Mutating a minibinder against a DUF5069 protein

The target is a DUF5069 domain-containing protein from Verrucomicrobiota.

Target sequence: MIPCNVAGPLGVLHLPRLWLKVSLESVGKLAAGYPGIGKGFDQIVIDALGLNADAIRAFVKEKHPTYAEFETWVQAQPGVKLDRANIYKLNSIVLGYHHSDEVRKNILAAAGYPDTGTVTGAAVELNALDDWASFHAAVLK

Starting binder sequence: NELLEDFKEILENRFEGFIKYFDPKDPNTIKLRELYEKAMSSKSFRERLSYVKRIRSYVRVKFAKYPPKINIRNHFLTFLNTLIDYVEEIIAQ

A model of the two together, with the target as the first chain:
Amino acid sequence: MIPCNVAGPLGVLHLPRLWLKVSLESVGKLAAGYPGIGKGFDQIVIDALGLNADAIRAFVKEKHPTYAEFETWVQAQPGVKLDRANIYKLNSIVLGYHHSDEVRKNILAAAGYPDTGTVTGAAVELNALDDWASFHAAVLK
Amino acid sequence: NELLEDFKEILENRFEGFIKYFDPKDPNTIKLRELYEKAMSSKSFRERLSYVKRIRSYVRVKFAKYPPKINIRNHFLTFLNTLIDYVEEIIAQ
């Protein structure tokens, strides 16, 4: 899974992860434990850009776009909000989001990572560890 | 006012998630919280920018002394840089 804090050329954090996740869902390869789009960061990004989750799912299901084609489609959407202030605000929200301490401890335990105060509740940090633990559990364990 | 509330919510969430991993009695923690409180109580985006930049400088210098937490510091600095970019865009409009 692509980390939450990765951007493509458009400069929108999480957008590559959104594309990958909806693409995997469209071909029935999204691993158990990953919610479909329309929740969490996926919906935050969709709403901030003025996009529609159903339209994204339909486009990806029908066309199976490359990431470049997906970014082109996003830029062509009526009413899409790609001004710099909106993108910086969205990226600040993504980088600023924190999980509860309970979620943090559960992710660290599942990943087998010691809770020594070196990993915060920041979603961009925790979700990466969770992705890697999920991959190991589903593929290598 | 809507932009003010957005700024405060974004900063509060990330700052509180950062500072809780440091001793609240440490002089560096105390000073950083003072700067944060001033940023939160600021009345203009120019004042907010000034205090966020001071928070960034303070973290870069004074929080470099916690080696097991260097990653926490670096991620917070990345956040602060992005928040500064946001506030600078608001001021430029």
């Amino acid at each position: 899974m692509i980390p939450c804090n990765v951007a493509g050329p458009l400069g929108v954090l999480h957008l590559p992860r959104l594309w990958l996740k909806v693409s995997l869902e469209s071909v029935g390869k999204l691993a158990a434990g990953y919610p479909g789009i329309g929740k969490g960061f996926d919906q935050i990004v969709i709403d901030a850009l003025g996009l529609n989750a159903d339209a994204i799912r339909a486009f990806v299901k029908e066309k199976h776009p490359t990431y470049a084609e997906f970014e082109t489609w996003v830029q062509a959407q009526p009413g899409v909000k790609l001004d710099r202030a909106n993108i910086y605000k969205l990226n600040s929200i993504v980088l600023g989001y924190h999980h509860s301490d309970e979620v943090r401890k559960n992710i660290l335990a599942a990943a087998g990572y010691p809770d020594t105060g070196t990993v915060t509740g920041a979603a961009v940090e925790l979700n990466a560890l969770d992705d890697w633990a999920s991959f190991h559990a589903a593929v290598l364990k | 006012n809507e932009l003010l509330e957005d700024f405060k919510e974004i900063l509060e969430n990330r700052f509180e998630g950062f500072i809780k991993y440091f001793d609240p009695k440490d002089p560096n923690t105390i000073k950083l919280r003072e700067l944060y409180e001033k940023a939160m109580s600021s009345k203009s985006f120019r004042e907010r920018l000034s205090y966020v930049k001071r928070i960034r400088s303070y973290v870069r210098v004074k929080f470099a002394k916690y080696p097991p937490k260097i990653n926490i510091r670096n991620h917070f600095l990345t956040f602060l840089n992005t928040l500064i970019d946001y506030v600078e865009e608001i001021i430029a409009q």

All structures, and all verdicts on whether a mutation helps, harms or preserves binding, are computed rather than measured.

1. What does T78K do to the starting binder, whose Thr78, in helix 4, only grazes the target's Leu95? Predicted affinity decreases, so the starting design remains the parent, the best design so far. Lys78 makes no more of Leu95 than threonine does, while the binder's Arg14 and Thr82 lose their contacts with it. A long, charged side chain may be an awkward neighbor for this leucine.

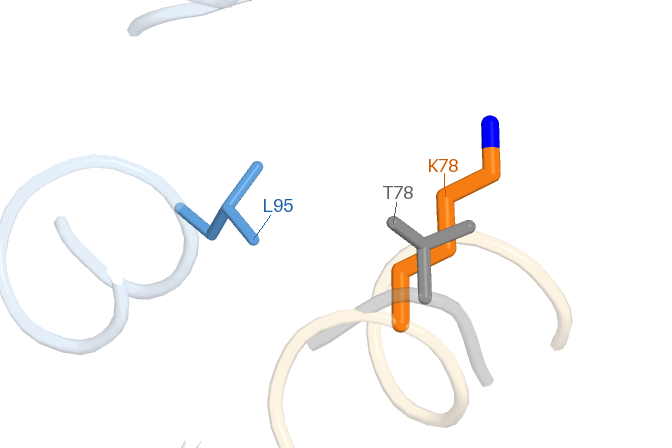
T78K is shown near target Leu95, with the old side chain gray, the new one orange and the target blue. The close-ups each come from a single predicted structure, whose polar contacts are dashed; a bond that most other predictions lack is treated as absent in the text.

2. Binder Asp85, also in helix 4, rests against the target's Tyr88, so how does D85Q fare? The variant is a better predicted binder and becomes the parent. Gln85 lies against the same tyrosine, which suggests that the aromatic ring prefers an uncharged neighbor to a carboxylate.

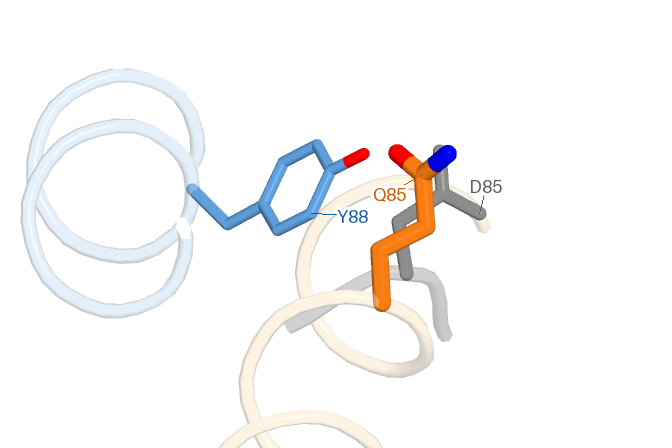
D85Q is shown beside target Tyr88.

3. What follows from Y21R in helix 1, where the binder's tyrosine touches target Thr120 and hydrogen-bonds to the backbone of Gly121? The predicted effect is negative, and the parent stays. Arg21 gives up those contacts and, along with binder Lys20, forms a salt bridge to target Asp101, but it also lies against the positively charged Arg104. In this parent, the new attraction apparently does not repay the lost loop contacts and the repulsion.

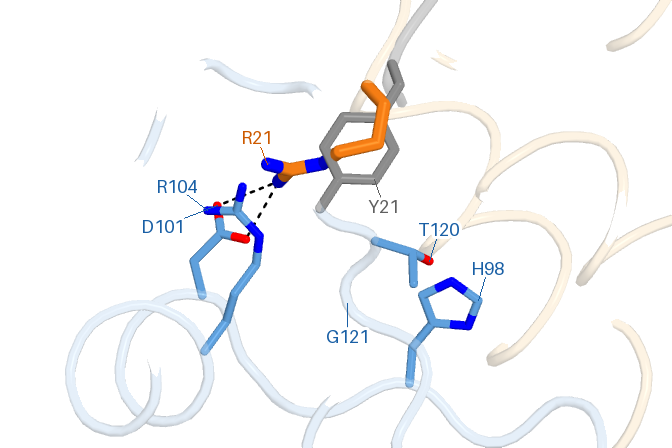
Y21R appears with target Asp101, Arg104, Thr120 and Gly121.

4. How does N13Q/L83M/E89Y compare with the parent? Binder Asn13 touches target Tyr97 and hydrogen-bonds to the His98 backbone, binder Leu83 brushes target Ser92, and binder Glu89 meets target Ala85 and Tyr88 while pairing with Arg84. By the model, the variant is far less likely to bind, and it is dropped. It cannot be placed reliably on the target. Losing the salt bridge to Arg84 may contribute, but the mutations cannot be separated.

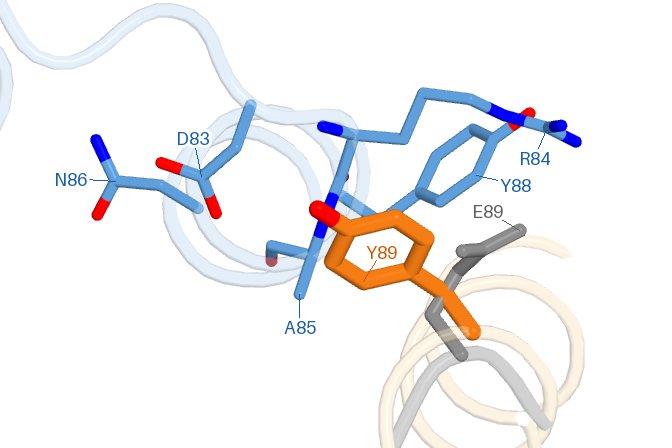
E89Y is laid onto the parent's pose near target Arg84, Ala85 and Tyr88.

5. Does P68E matter, given that this binder loop proline hardly reaches the target's Thr118? Predicted affinity decreases, and proline is kept. Glu68 is just as peripheral, but binder Arg14, Tyr21 and His75 lose contacts with target Leu95, Thr120 and Val124, respectively. The rigid proline may help position the surrounding interface.

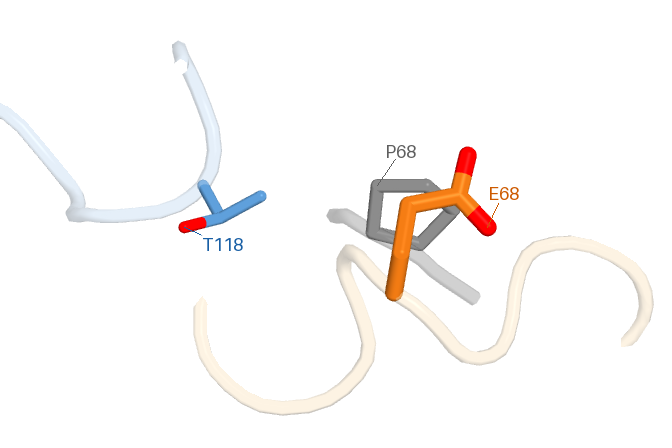
P68E is shown near target Thr118.

6. What comes of F18Y/T82L/L83N? Binder Phe18 and Leu83 lightly touch target His98 and Ser92, respectively, while binder Thr82 nestles among target Tyr88, Asn91, Ser92 and Leu95. Predicted affinity is about unchanged, so the parent stands. Tyr18 settles against target Gly96 and His98, Leu82 no longer reaches Tyr88, and Asn83 stays marginal. With other contacts both appearing and disappearing, gains and losses may simply cancel.

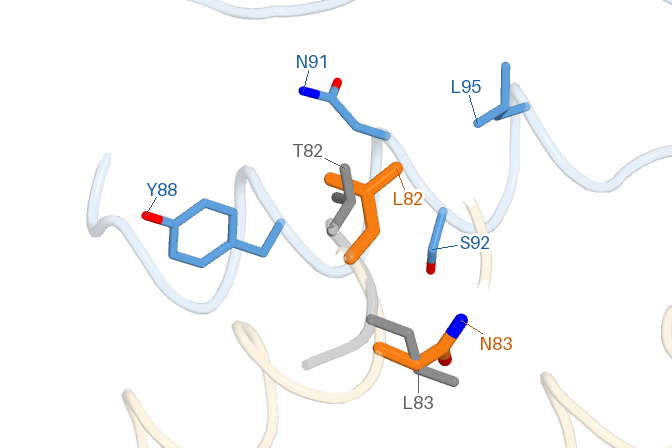
T82L and L83N appear with target Tyr88, Asn91, Ser92 and Leu95.

7. What happens when N71A shortens a helix 4 residue that just brushes the target's Glu125? The result is a poorer predicted binder, which is set aside. Ala71 has no lasting contact with the target. The asparagine may offer a weak polar interaction, though so faint a contact is thin evidence.

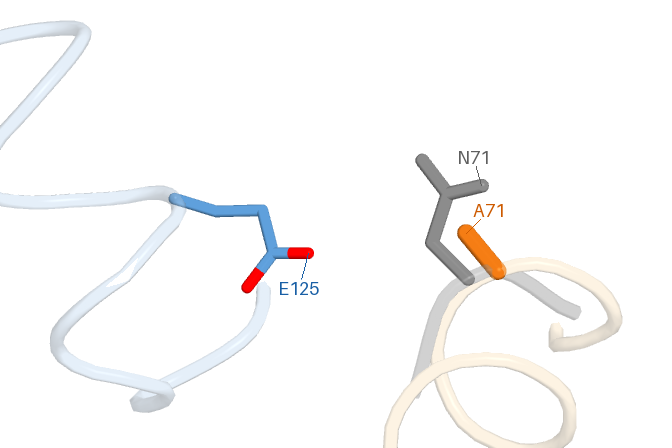
N71A is shown near target Glu125.

8. Binder Leu83 makes only glancing contact with target Ser92, so what does L83Q do? Predicted affinity decreases sharply, and leucine stays. No dependable bound arrangement emerges. The contacts do not explain this, and polarity alone is an unconvincing cause, since asparagine is tolerated here alongside the other mutations of variant 6.

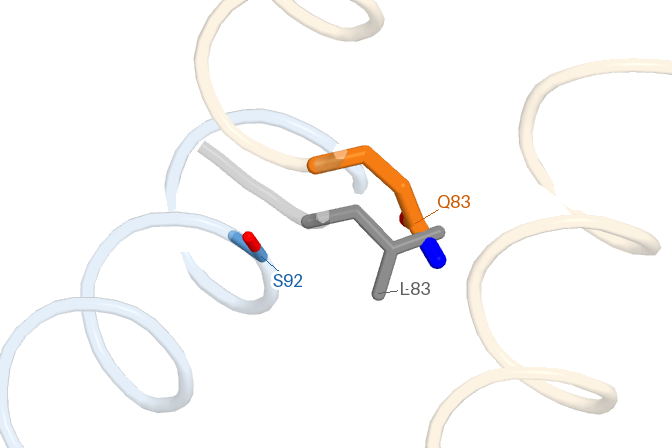
L83Q is shown near target Ser92.

9. How does the binder respond to I72F/Y86W/Q93N? Its Ile72 lies against target His98 and Thr120, its Tyr86 against Tyr88 and Lys89, and its terminal Gln93 skims Ala85. The predicted effect is negative, and the parent is retained. Phe72 spreads along the target loop from Gly117 to Thr120 but leaves His98, Trp86 adds target Ala85, and Asn93 disengages. Binder His75 also loses target Val124, so the larger rings may gain coverage at the expense of fit.

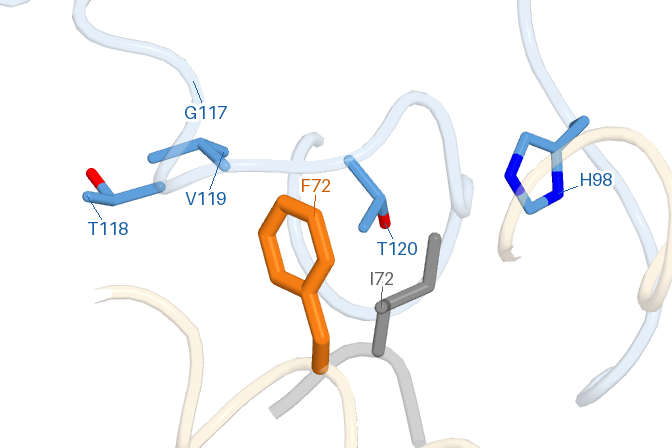
I72F appears with target His98 and the loop from Gly117 to Thr120.

10. What about Y21F/F79I/Q85N? Binder Tyr21 meets target Thr120 and Gly121, binder Phe79 covers target Ser92 and Leu95, and binder Gln85 leans on target Tyr88. This is a far poorer predicted binder and is discarded. The model finds no convincing placement for it. Removing the hydroxyl at 21, losing the ring at 79 or shortening the side chain at 85 could each play a part.

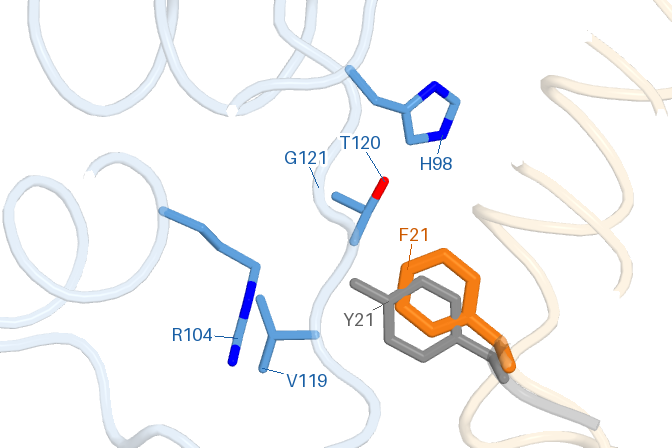
Y21F is shown with target Arg104, Val119, Thr120 and Gly121.

11. N71Q keeps the amide of binder Asn71, which grazes target Glu125, but does the extra length matter? By the model the variant is less likely to bind, so asparagine remains. Like alanine, Gln71 finds no stable partner on the target, suggesting that the position of the amide counts as well as its presence.

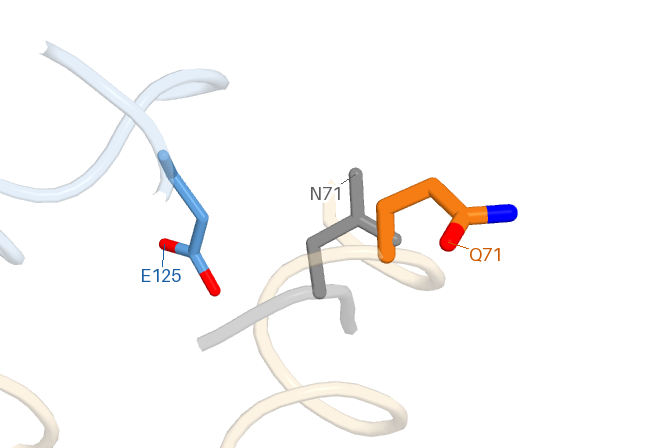
N71Q is shown near target Glu125.

12. What is the effect of N13I, where the binder's asparagine touches target Tyr97 and hydrogen-bonds to the backbone of His98? The predicted effect is strongly negative, and the mutation is not kept. The variant's position on the target is uncertain. Isoleucine's branched, nonpolar side chain cannot make that hydrogen bond and probably suits the exposed target backbone poorly.

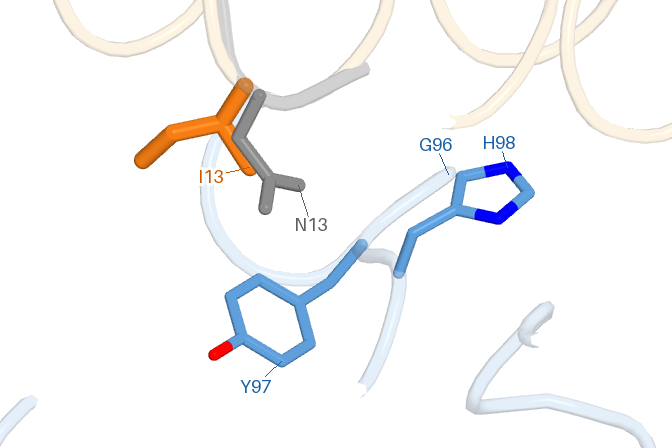
N13I is laid onto the parent's pose beside target Gly96, Tyr97 and His98.

13. Where does R14Q/Y21F/N71D lead? Binder Arg14 hydrogen-bonds to the target backbone at Ile93 and Leu95 and lies along Gly96 and Tyr97. Binder Tyr21 bonds to target Gly121, and binder Asn71 skims target Glu125. Predicted affinity decreases greatly, leaving the parent in place. Gln14 bonds to target Gly96 and His98, Phe21 lines the loop from Gly117 to Thr120 without the Gly121 bond, and Asp71 loses touch. Repulsion may contribute, between Asp71 and target Glu125 or between binder Lys20 and the now nearby target Arg104.

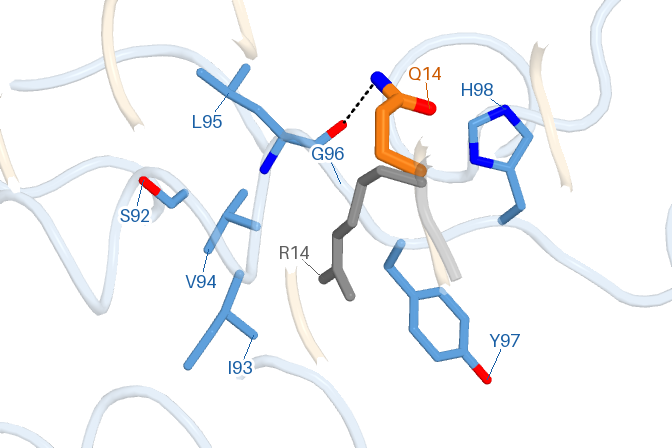
R14Q appears with the target stretch from Ser92 to His98.

14. What if D6F/N13F/R14Y puts aromatic rings along helix 1? Binder Asp6 forms a salt bridge with target Lys89, while binder Asn13 and Arg14 hydrogen-bond to the target backbone. The model rates the variant much less likely to bind, and it is dropped. No trustworthy complex is predicted. Lost polar interactions and added bulk are both plausible causes, with no single mutation isolated.

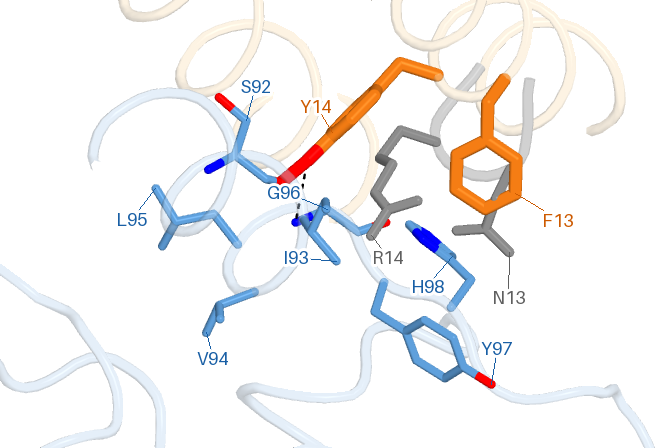
R14Y and N13F are shown against target residues Ser92 to His98.

15. How does R14G fare, removing the binder side chain that bonds to the backbone of target Ile93 and Leu95 and touches Gly96 and Tyr97? Predicted affinity increases, and this variant becomes the parent. Gly14 only brushes target Gly96 and His98, but binder His75 now bonds to the Leu95 backbone, while losing Val124, and binder Ile72 reaches target Val119. Removing the bulky arginine may let neighboring residues settle more favorably, so a residue rich in contacts is not necessarily the best choice.

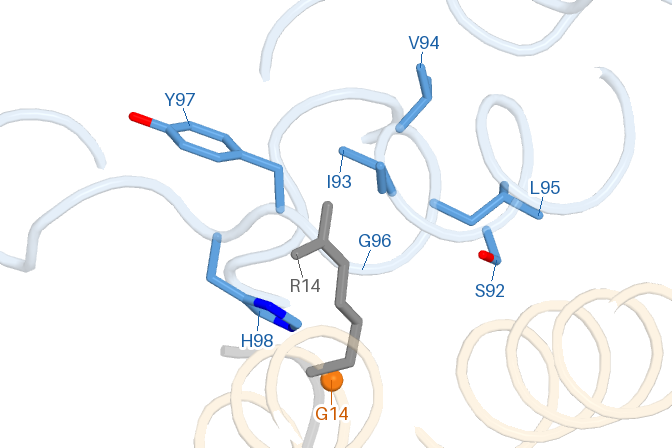
R14G appears with target residues Ser92 to His98.

16. With Gly14 in place, binder Asn13 only skims target Gly96 and His98, so what does N13Q do? The predicted effect is roughly neutral, and asparagine is retained. Gln13 lightly touches those residues and Tyr97. In this parent, either amide seems adequate for such a loose contact.

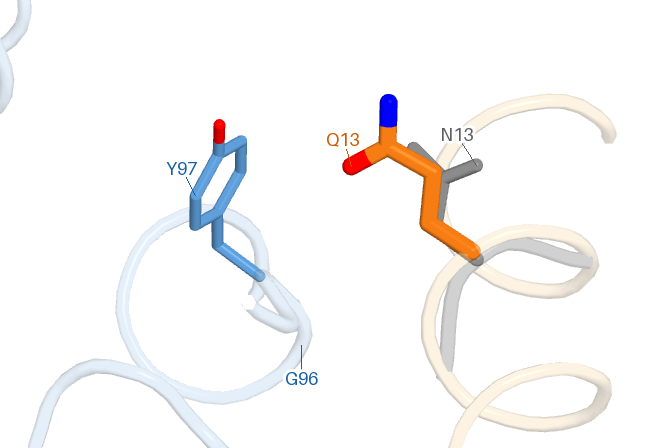
N13Q is shown near target Gly96 and Tyr97.

17. What does Y21R/V52L/Q85L bring? Binder Tyr21 now hydrogen-bonds to target Arg104 and the Gly121 backbone, binder Val52 in helix 3 has no regular target contact, and binder Gln85 rests on target Tyr88. The variant is a better predicted binder and is the new parent. Arg21 pairs with target Asp101, still close to Arg104, Leu52 stays off the interface, and Leu85 lies against Tyr88. New hydrogen bonds link binder Asn13, Gly14 and Asn71 to target His98, Gly96 and Glu125, respectively. Since Y21R alone is unfavorable in variant 3, the gain may come from the leucines or from the setting Gly14 creates.

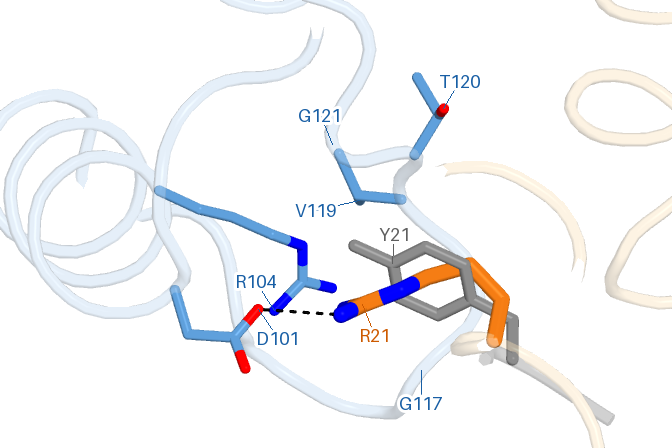
Y21R is shown with target Asp101, Arg104, Thr120 and Gly121.

18. How does D6Q/G17N/Y86E turn out? Binder Asp6 pairs with target Lys89, binder Gly17 grazes target His98, and binder Tyr86 covers target Ala85, Tyr88 and Lys89. Predicted affinity decreases steeply, and the parent stands. The model cannot settle on a bound structure. Losing both the salt bridge and the aromatic cover around Lys89 is a plausible cause, though crowding at position 17 is also possible.

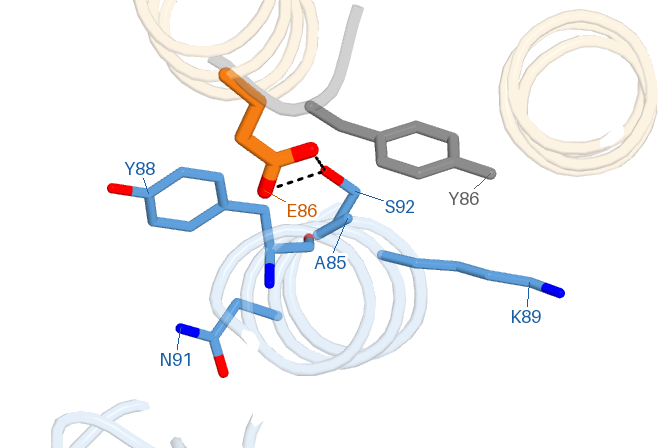
Y86E appears with target Ala85, Tyr88 and Lys89.

The best design overall is variant 17, which carries R14G/Y21R/V52L/D85L relative to the start and is a far better predicted binder, with a confidently modelled interface.

Final binder sequence: NELLEDFKEILENGFEGFIKRFDPKDPNTIKLRELYEKAMSSKSFRERLSYLKRIRSYVRVKFAKYPPKINIRNHFLTFLNTLILYVEEIIAQ

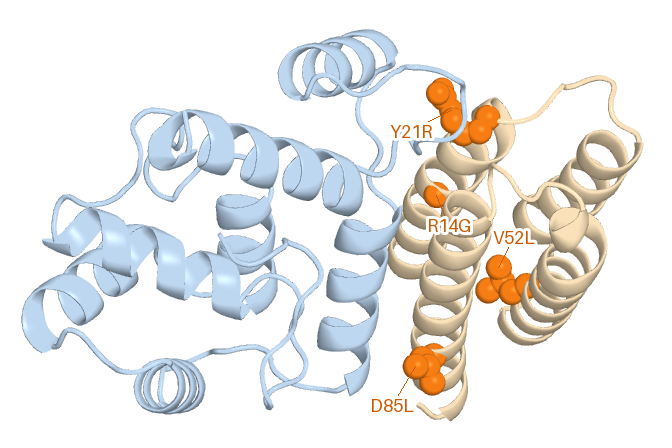
The final complex shows the target in pale blue and the binder in pale orange, with side chains that differ from the start as orange spheres.

The predictions favor a binder whose helix 4 covers the target helix from Arg84 to Gly96 with mostly uncharged side chains. Binder Phe79 and Thr82 meet target Ser92 and Leu95, while binder Tyr86 and a neutral residue at 85, leucine or glutamine, meet target Tyr88. Binder Ile72 supplies a nonpolar contact with the target loop around Val119, and binder His75 and Asn71 hydrogen-bond to the target's Leu95 backbone and Glu125, respectively.

On helix 1, they favor glycine at 14, backbone to backbone with target Gly96, and an amide at 13. Complementary charges border the interface: binder Asp6 with target Lys89, binder Glu89 with target Arg84, and binder Lys20 and Arg21 with target Asp101, although Arg21 is favored only in company with other mutations.

Single mutations argue against isoleucine at binder position 13, glutamate at 68, alanine or glutamine at 71, lysine at 78 and glutamine at 83. Combined mutations suggest, less directly, avoiding bulky aromatics at 13 and 14 and the loss of the binder's Asp6, Phe79, Tyr86 or Glu89.